# Designing an antibody Fv against a YbjN domain-containing protein from Bacteroidota

Target sequence: MYEEIISRVEATLKTLGIEPSEAKTGEGQYNINKDEKTEVLVDVWSENDRTFFQVMSPVTKINDDTRIEVLKMLLEENHGMVEAAFTLIQGQIFVKETIECSAFFNQERAISVITRIAFYSETYMTKWNNV

Starting Fv, with heavy (HC) and light (LC) chains each numbered sequentially: VH: QVQLQQSGAELVKPGASVKLSCKASGYTFTRYILYWVKQRPGQGLEWIGEISPKSGETNFNEKFKSKATLTVDKSSSTAYMQLSSLTSEDSAVYYCTRFSLSAYWGQGTLVTVSA VL: DIQMTQSPASLSVSVGETVTITCRASENILSALAWYQQKQGKSPQLLVYAASYLADGVPSRFSGSGSGTQYSLKINSLQSEDFGSYYCQHYYYESWTFGGGTKLEIK

In silico complex, binder last:
């Protein structure tokens, strides 16, 4: 399963015009920069005989001076997103989607997740730069 | 800014060869596959093939496999396409393009094959 | 080889009208489909990628839809700057194929 999913993910990167060996940052990990400005991070891993595909992209940083209204808006946006959510790691806000891979995981699914996360990241990066 | 700068127009005789260039700037050259596209006057777009600047690996439309040769020079961030055994059917504008979650196109190179 | 059948080949319409251009793929291309606009004498410009995502800077009057083998580009409330040629293109695994194009002309 894991090796099959890696092969499908790397084929997806090629379909997206990206050299997998140049994007690879570790085992099952890829960075597919969009427009040299937006990072899109892909991670494939297995745990307990389950294989996962995750895409996330940094949107903005927060700190102790960040207004509560910004955090409230992030949580409200999470309610409106069906398959993606904002998450926080060490002060960095990401938009993220994680799926468990089945035998039916294919390029269409991978392209959809990658594309959605890249699009949301750019959308909200622009929105939060103005707040 | 990502930019693909193509070489200038070519006027060539039937049976000759021509080598077109596409210089990339504003990004890591080896990270993205480069594609080549043909457009005859007043006609649609045709994919010729692609090259990985990292490995030099190529993939071609079967129609162009014996017509076109794709290479790169990593040190100058430049891709090349050589067209051989030129005929009037090869008279066209030729584009290089980088396509992923966005697209960047060169300005095109006009090749005219005439006796 | 995956073939792309684009229709109509040409269309004469007035400013303010709504236009739909279609592409049919000979096999499932898994939404790996792009739409381009090309003005005479210019390079193609990306409008839509992954079937339905607007490229940066593309007006919201453009929209893409479809999946599997059937895809559409819709232009609402045509503007004078929308006239030109339009192409669909699959970029599904190992190859590209462009549709035959649609020439959009002012009536």
């Amino acid at each position: 399963m894991y090796e099959e999913i890696i092969s499908r993910v790397e084929a997806t990167l090629k379909t997206l015009g990206i050299e997998p060996s140049e994007a690879k940052t570790g085992e099952g990990q890829y960075n597919i920069n969009k427009d040299e400005k937006t990072e899109v991070l892909v991670d494939v891993w297995s745990e307990n005989d389950r294989t996962f595909f995750q895409v996330m992209s940094p949107v903005t940083k927060i700190n102790d001076d960040t207004r509560i209204e910004v955090l409230k808006m992030l949580l409200e946006e999470n309610h409106g997103m069906v398959e993606a959510a904002f998450t926080l790691i060490q002060g960095q806000i990401f938009v993220k989607e994680t799926i468990e891979c089945s035998a039916f995981f294919n390029q269409e699914r991978a392209i959809s997740v990658i594309t959605r996360i890249a699009f949301y990241s750019e959308t909200y990066m622009t929105k939060w730069n103005n707040v | 800014q990502v930019q693909l700068q193509q070489s200038g127009a070519e006027l060539v005789k039937p049976g000759a060869s021509v080598k077109l260039s596409c210089k990339a700037s504003g990004y890591t050259f080896t990270r993205y596959i480069l594609y080549w596209v043909k457009q005859r006057p007043g006609q649609g777009l045709e994919w010729i093939g692609e090259i990985s600047p990292k490995s030099g690996e190529t993939n071609f439309n079967e129609k162009f496999k014996s017509k076109a040769t794709l290479t790169v020079d990593k040190s100058s961030s430049t891709a090349y396409m050589q067209l051989s055994s030129l005929t009037s059917e090869d008279s066209a504008v030729y584009y290089c393009t980088r396509f992923s979650l966005s697209a960047y196109w060169g300005q095109g190179t006009l090749v005219t094959v005439s006796a | 080889d995956i073939q792309m059948t684009q229709s109509p080949a040409s269309l004469s319409v007035s400013v303010g009208e709504t236009v739909t251009i279609t592409c049919r793929a000979s096999e499932n291309i898994l939404s790996a489909l792009a739409w381009y606009q090309q003005k005479q004498g210019k390079s193609p410009q990306l409008l839509v990628y992954a079937a339905s995502y607007l490229a940066d800077g593309v007006p919201s009057r453009f929209s893409g839809s479809g999946s599997g083998t059937q895809y559409s580009l819709k232009i609402n409330s045509l503007q004078s700057e929308d006239f030109g040629s339009y192409y669909c293109q699959h970029y599904y695994y190992e190859s590209w194929t462009f549709g035959g194009g649609t020439k959009l002309e002012i009536k």

All structures and binding outcomes here are computed predictions rather than measurements.

## Trial 1

Q: LC Leu30, in CDR-L1, packs against target Glu108. How does Leu30Glu compare with the starting design?

A: It brings a predicted gain and becomes the template, the design on which further mutations are made. Glu30 keeps the packing and hydrogen-bonds to the backbone of target Glu108, while HC Leu101 gains contact with target Leu16. Glu108 lies near the start of a helix, where exposed backbone NH groups may welcome a carboxylate despite the like charge nearby.

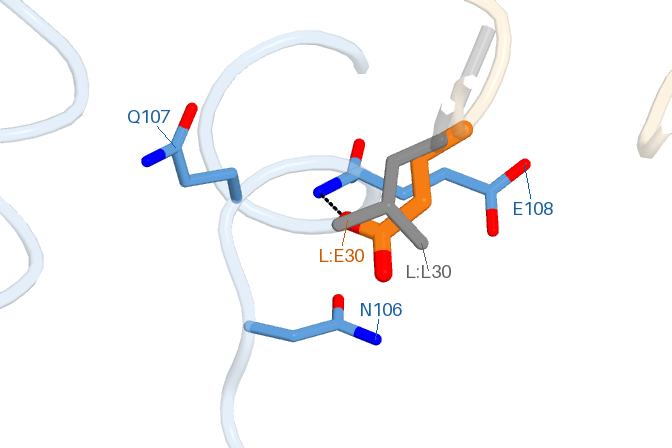
LC Leu30Glu, old side chain gray and new orange, with target Asn106, Gln107 and Glu108 in blue. Here and below, any dashes link polar atoms that lie close in one sampled model; the text follows the consensus of the predictions, so the two can differ.

## Trial 2

Q: HC Ile33, in CDR-H1, packs on target Gly17 and shares a backbone hydrogen bond with it. LC Tyr53, in CDR-L2, lies against target Thr115, Arg116 and Phe119. What do HC Ile33Phe and LC Tyr53Phe do together?

A: The pair yields a predicted gain, and both enter the template. HC Phe33 keeps the Gly17 contacts and extends over target Ile18 and Glu19, while LC Phe53 touches the same residues as before. Broader coverage of the target loop is a plausible cause, but the mutations' effects cannot be separated here.

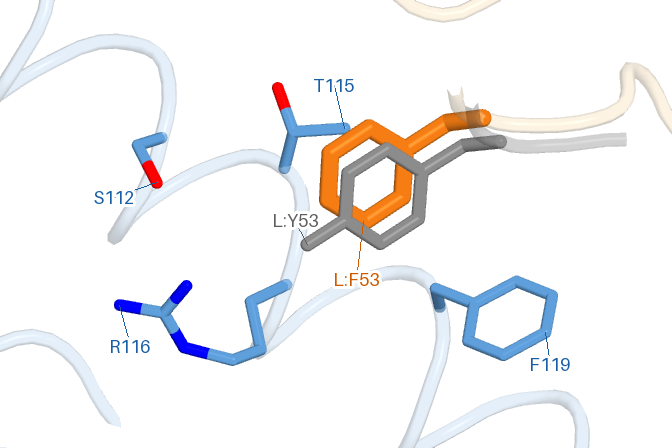
LC Tyr53Phe with target Ser112, Thr115, Arg116 and Phe119.

## Trial 3

Q: HC Arg31, in CDR-H1, packs on target Glu22 and hydrogen-bonds to the backbones of target Glu19, Glu22 and Asn31. What follows from Arg31Ser?

A: Predicted binding is about the same, so the template stays. Ser31 retains only the backbone-to-backbone bond with Glu19, and LC Tyr92 picks up target Gln107. The arginine side chain seems dispensable.

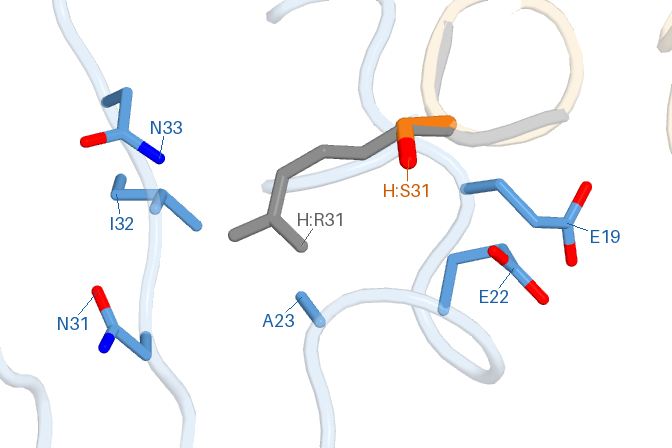
HC Arg31Ser with target Glu19, Glu22 and Asn31.

## Trial 4

Q: HC Tyr35, in CDR-H1, only grazes target Lys14 and Gly17. How does Tyr35Thr fare?

A: The prediction hardly moves, and Tyr35 stays. Thr35 has no stable target contact. Elsewhere, HC Arg98 loses its salt bridge to target Glu36 and HC Phe33 leaves target Glu19, while HC Thr28, Arg31 and Ser100 gain hydrogen bonds. These shifts may offset one another.

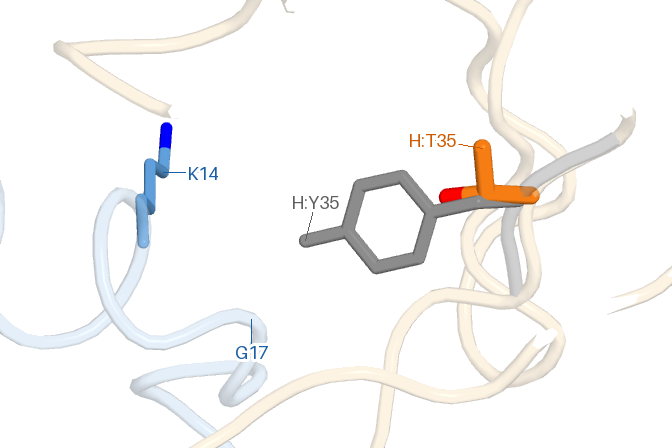
HC Tyr35Thr with target Lys14 and Gly17.

## Trial 5

Q: HC Tyr104, in CDR-H3, packs on target Asp35 and hydrogen-bonds to it. What is the effect of Tyr104Phe?

A: The result is neutral for predicted binding, leaving the template unchanged. Phe104 preserves the packing without the hydrogen bond, suggesting that the hydroxyl is worth little more here than in water.

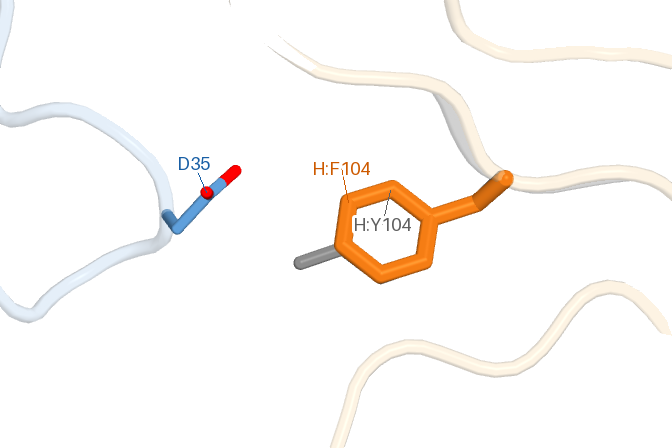
HC Tyr104Phe with target Asp35.

## Trial 6

Q: LC Asp56, in CDR-L2, forms a salt bridge with target Lys34 but also sits near the acidic target residues Asp35 and Glu122. What does Asp56Asn do?

A: There is no clear predicted change, and Asp56 is retained. Asn56 gives up the salt bridge and hydrogen-bonds to both acids, while HC Arg31 gains a bond to target Asn33. Relief from repulsion probably balances the lost attraction.

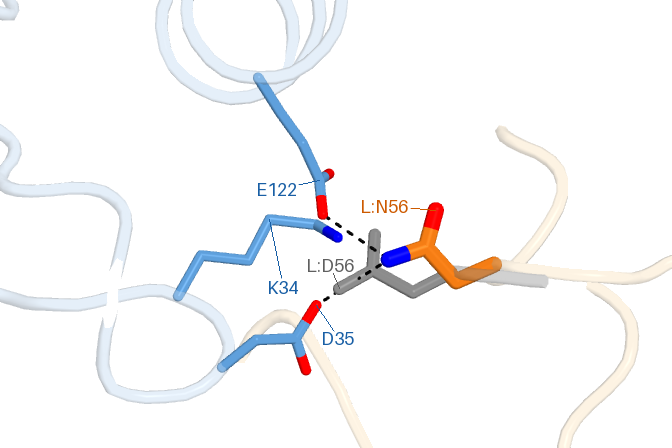
LC Asp56Asn with target Lys34, Asp35 and Glu122.

## Trial 7

Q: HC Tyr35 still just brushes target Lys14 and Gly17. What happens with Tyr35Trp?

A: A large predicted loss follows, and the mutation is dropped. Trp35 finds no lasting target contact, and HC Phe33 loses its packing on target Ile18. Since the smaller threonine is tolerated, the bulky indole may crowd neighboring binder residues, though the contacts alone do not explain so large an effect.

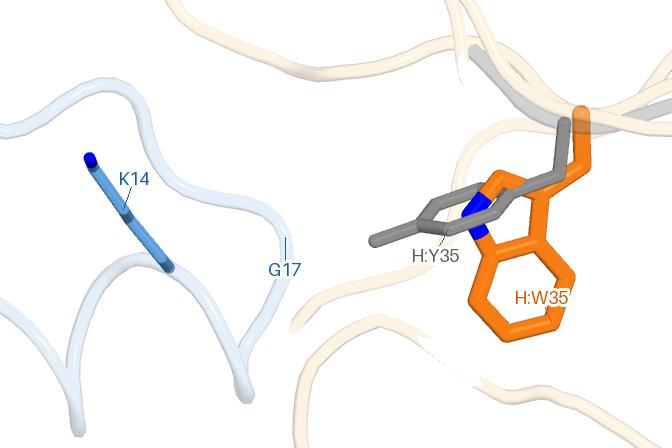
HC Tyr35Trp with target Lys14 and Gly17.

## Trial 8

Q: HC Ser52, in CDR-H2, hydrogen-bonds to target Glu19. How does Ser52Asn compare?

A: It is level with the template in predicted binding and is not adopted. Asn52 also bonds to Glu19, while HC Phe33 trades its Glu19 contact for target Lys14. Either small hydrogen-bond donor appears to serve.

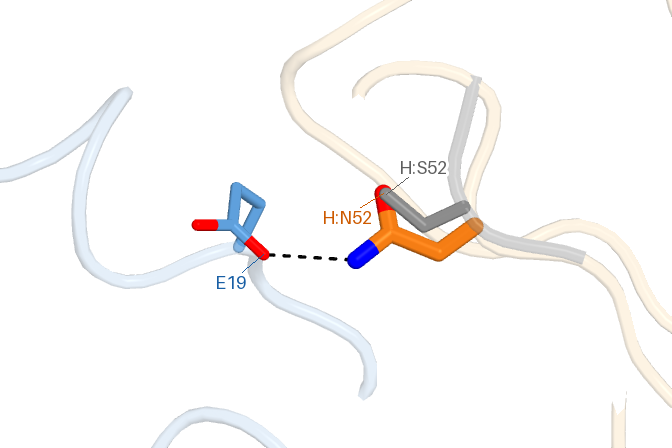
HC Ser52Asn with target Glu19.

## Trial 9

Q: HC Arg31 contacts target Glu19, Glu22 and Asn31, and LC Phe53 rests on target Thr115, Arg116 and Phe119. What comes of combining HC Arg31Val with LC Phe53Tyr?

A: Together they make little predicted difference, and neither is kept. HC Val31 holds the Glu19 backbone bond and Glu22 packing but loses the other hydrogen bonds, and LC Tyr53 matches phenylalanine's contacts. HC Val2 gains target Glu36, and LC Tyr92 gains target Gln107. This hints that HC Phe33 drives the gain in trial 2, without isolating it.

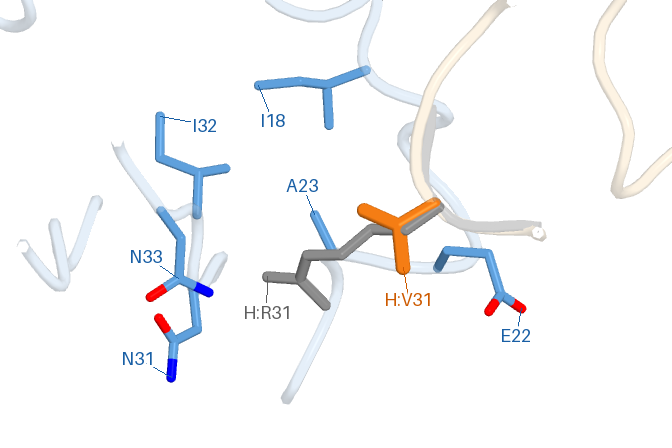
HC Arg31Val with target Ile18, Glu22 and Asn31.

## Trial 10

Q: HC Ser100, in CDR-H3, lightly touches target Leu16 and Ile18. What does Ser100Ile do beside these hydrophobic residues?

A: The outcome is a predicted loss, so serine remains. Ile100 does pack on Ile18, but HC Tyr27 and Arg98 lose target Glu36, and HC Leu101 loses target Ile114. The branched side chain may displace the loop, costing more than the new contact returns.

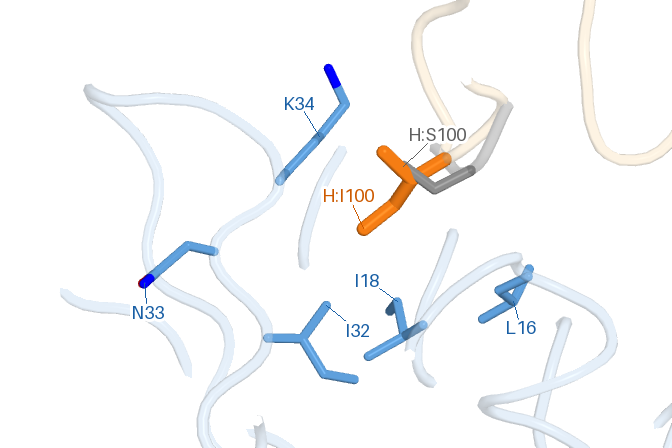
HC Ser100Ile with target Leu16, Ile18 and Lys34.

## Trial 11

Q: HC Phe33 covers target Gly17, Ile18 and Glu19, with a backbone bond to Gly17. How does Phe33Tyr perform?

A: Predicted binding holds steady, as does the template. Tyr33 keeps those contacts, reaches target Lys14 and hydrogen-bonds to Glu19, while LC Tyr92 meets target Gln107. The shared ring probably matters more than the added hydroxyl.

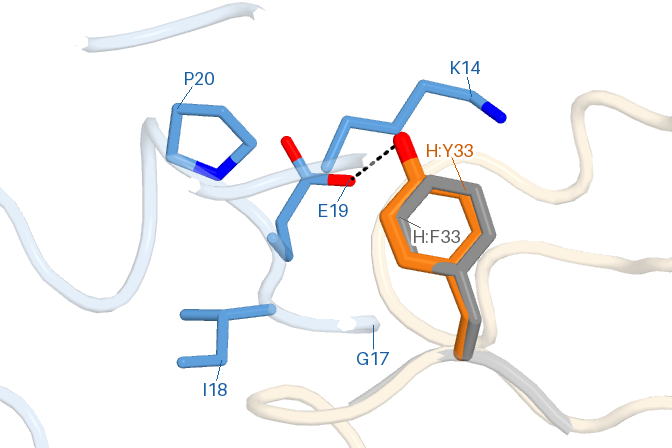
HC Phe33Tyr with target Lys14, Gly17, Ile18 and Glu19.

## Trial 12

Q: LC Tyr92, in CDR-L3, has no stable target contact in the template. What results from Tyr92Leu?

A: A predicted gain carries Leu92 into the template. It packs on target Gln107, LC Tyr93 now rests on target Lys14 and Thr15, and HC Ser100 hydrogen-bonds to the backbone of target Leu16. Tyr92 also reaches Gln107 in several neutral trials, so the benefit more likely comes from the smaller residue letting the loop settle against the target.

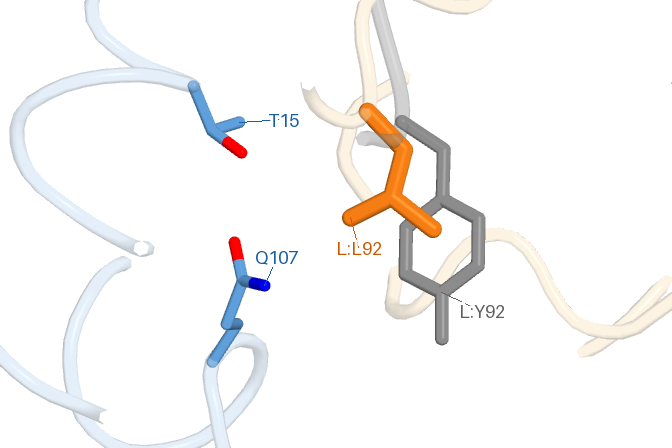
LC Tyr92Leu with target Thr15 and Gln107.

## Trial 13

Q: HC Tyr27, in CDR-H1, packs against target Glu36. What does Tyr27Phe change?

A: Very little changes in predicted binding, and Tyr27 stays. Phe27 makes the same contact, although HC Phe33 slips off target Glu19. The hydroxyl appears unnecessary.

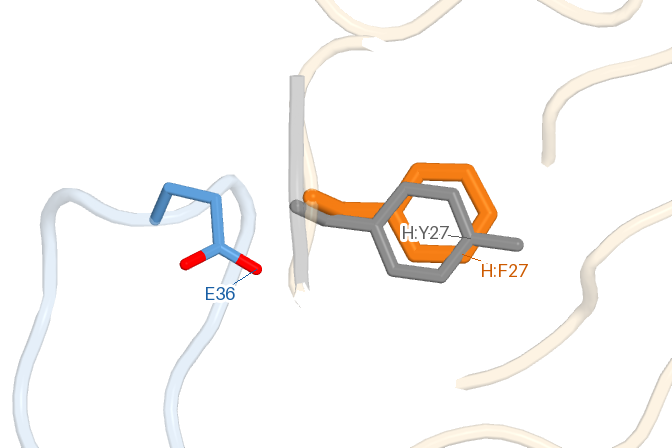
HC Tyr27Phe with target Glu36.

## Trial 14

Q: LC Phe53 lies across target Thr115, Arg116 and Phe119. How does Phe53Asn turn out?

A: The prediction is essentially a tie, and the template is unchanged. Asn53 touches only Thr115, so ring packing on Arg116 and Phe119 seems to contribute little.

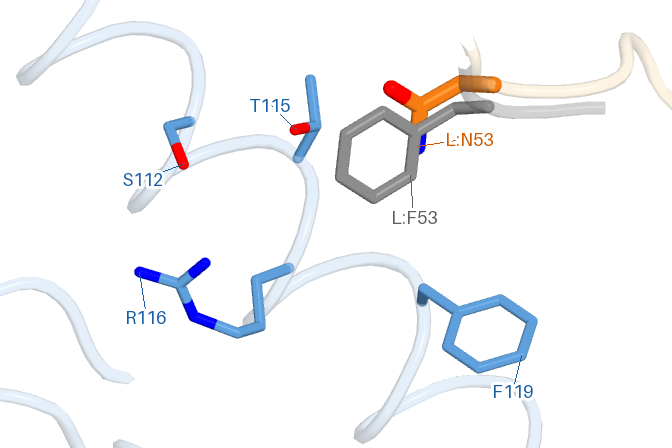
LC Phe53Asn with target Ser112, Thr115, Arg116 and Phe119.

## What the target wants from a binder

The best design comes from trial 12 and carries HC Ile33Phe with LC Leu30Glu, Tyr53Phe and Tyr92Leu. It shows a large predicted gain over the start, and its interface is modelled with confidence.

Final sequence: VH: QVQLQQSGAELVKPGASVKLSCKASGYTFTRYFLYWVKQRPGQGLEWIGEISPKSGETNFNEKFKSKATLTVDKSSSTAYMQLSSLTSEDSAVYYCTRFSLSAYWGQGTLVTVSA VL: DIQMTQSPASLSVSVGETVTITCRASENIESALAWYQQKQGKSPQLLVYAASFLADGVPSRFSGSGSGTQYSLKINSLQSEDFGSYYCQHYLYESWTFGGGTKLEIK

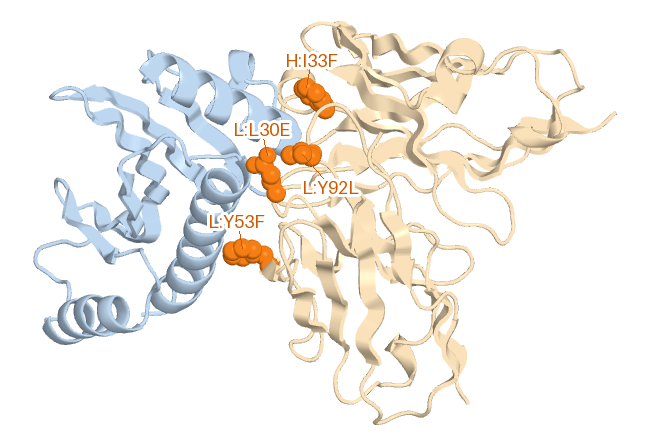
The final complex, with the target pale blue, the binder pale orange and side chains that differ from the start as orange spheres.

The predictions favor covering target Lys14 through Glu19, with an aromatic ring at HC 33, a small hydrogen-bond donor at HC 52 and backbone bonds from HC 31 and 33. At target Gln107 and Glu108, they favor glutamate at LC 30 to accept backbone hydrogen bonds, and leucine at LC 92, which accompanies closer packing of LC Tyr93. Salt bridges from HC Lys54 to target Glu22 and HC Arg98 to target Glu36 also appear in the final model, though neither binder residue is mutated.

The side chains at HC 31 and LC 53 can vary considerably, the hydroxyls at HC 27 and 104 appear optional, and LC 56 accepts aspartate or asparagine. The predictions disfavor added bulk at two positions that barely reach the target: isoleucine at HC 100 and, above all, tryptophan at HC 35.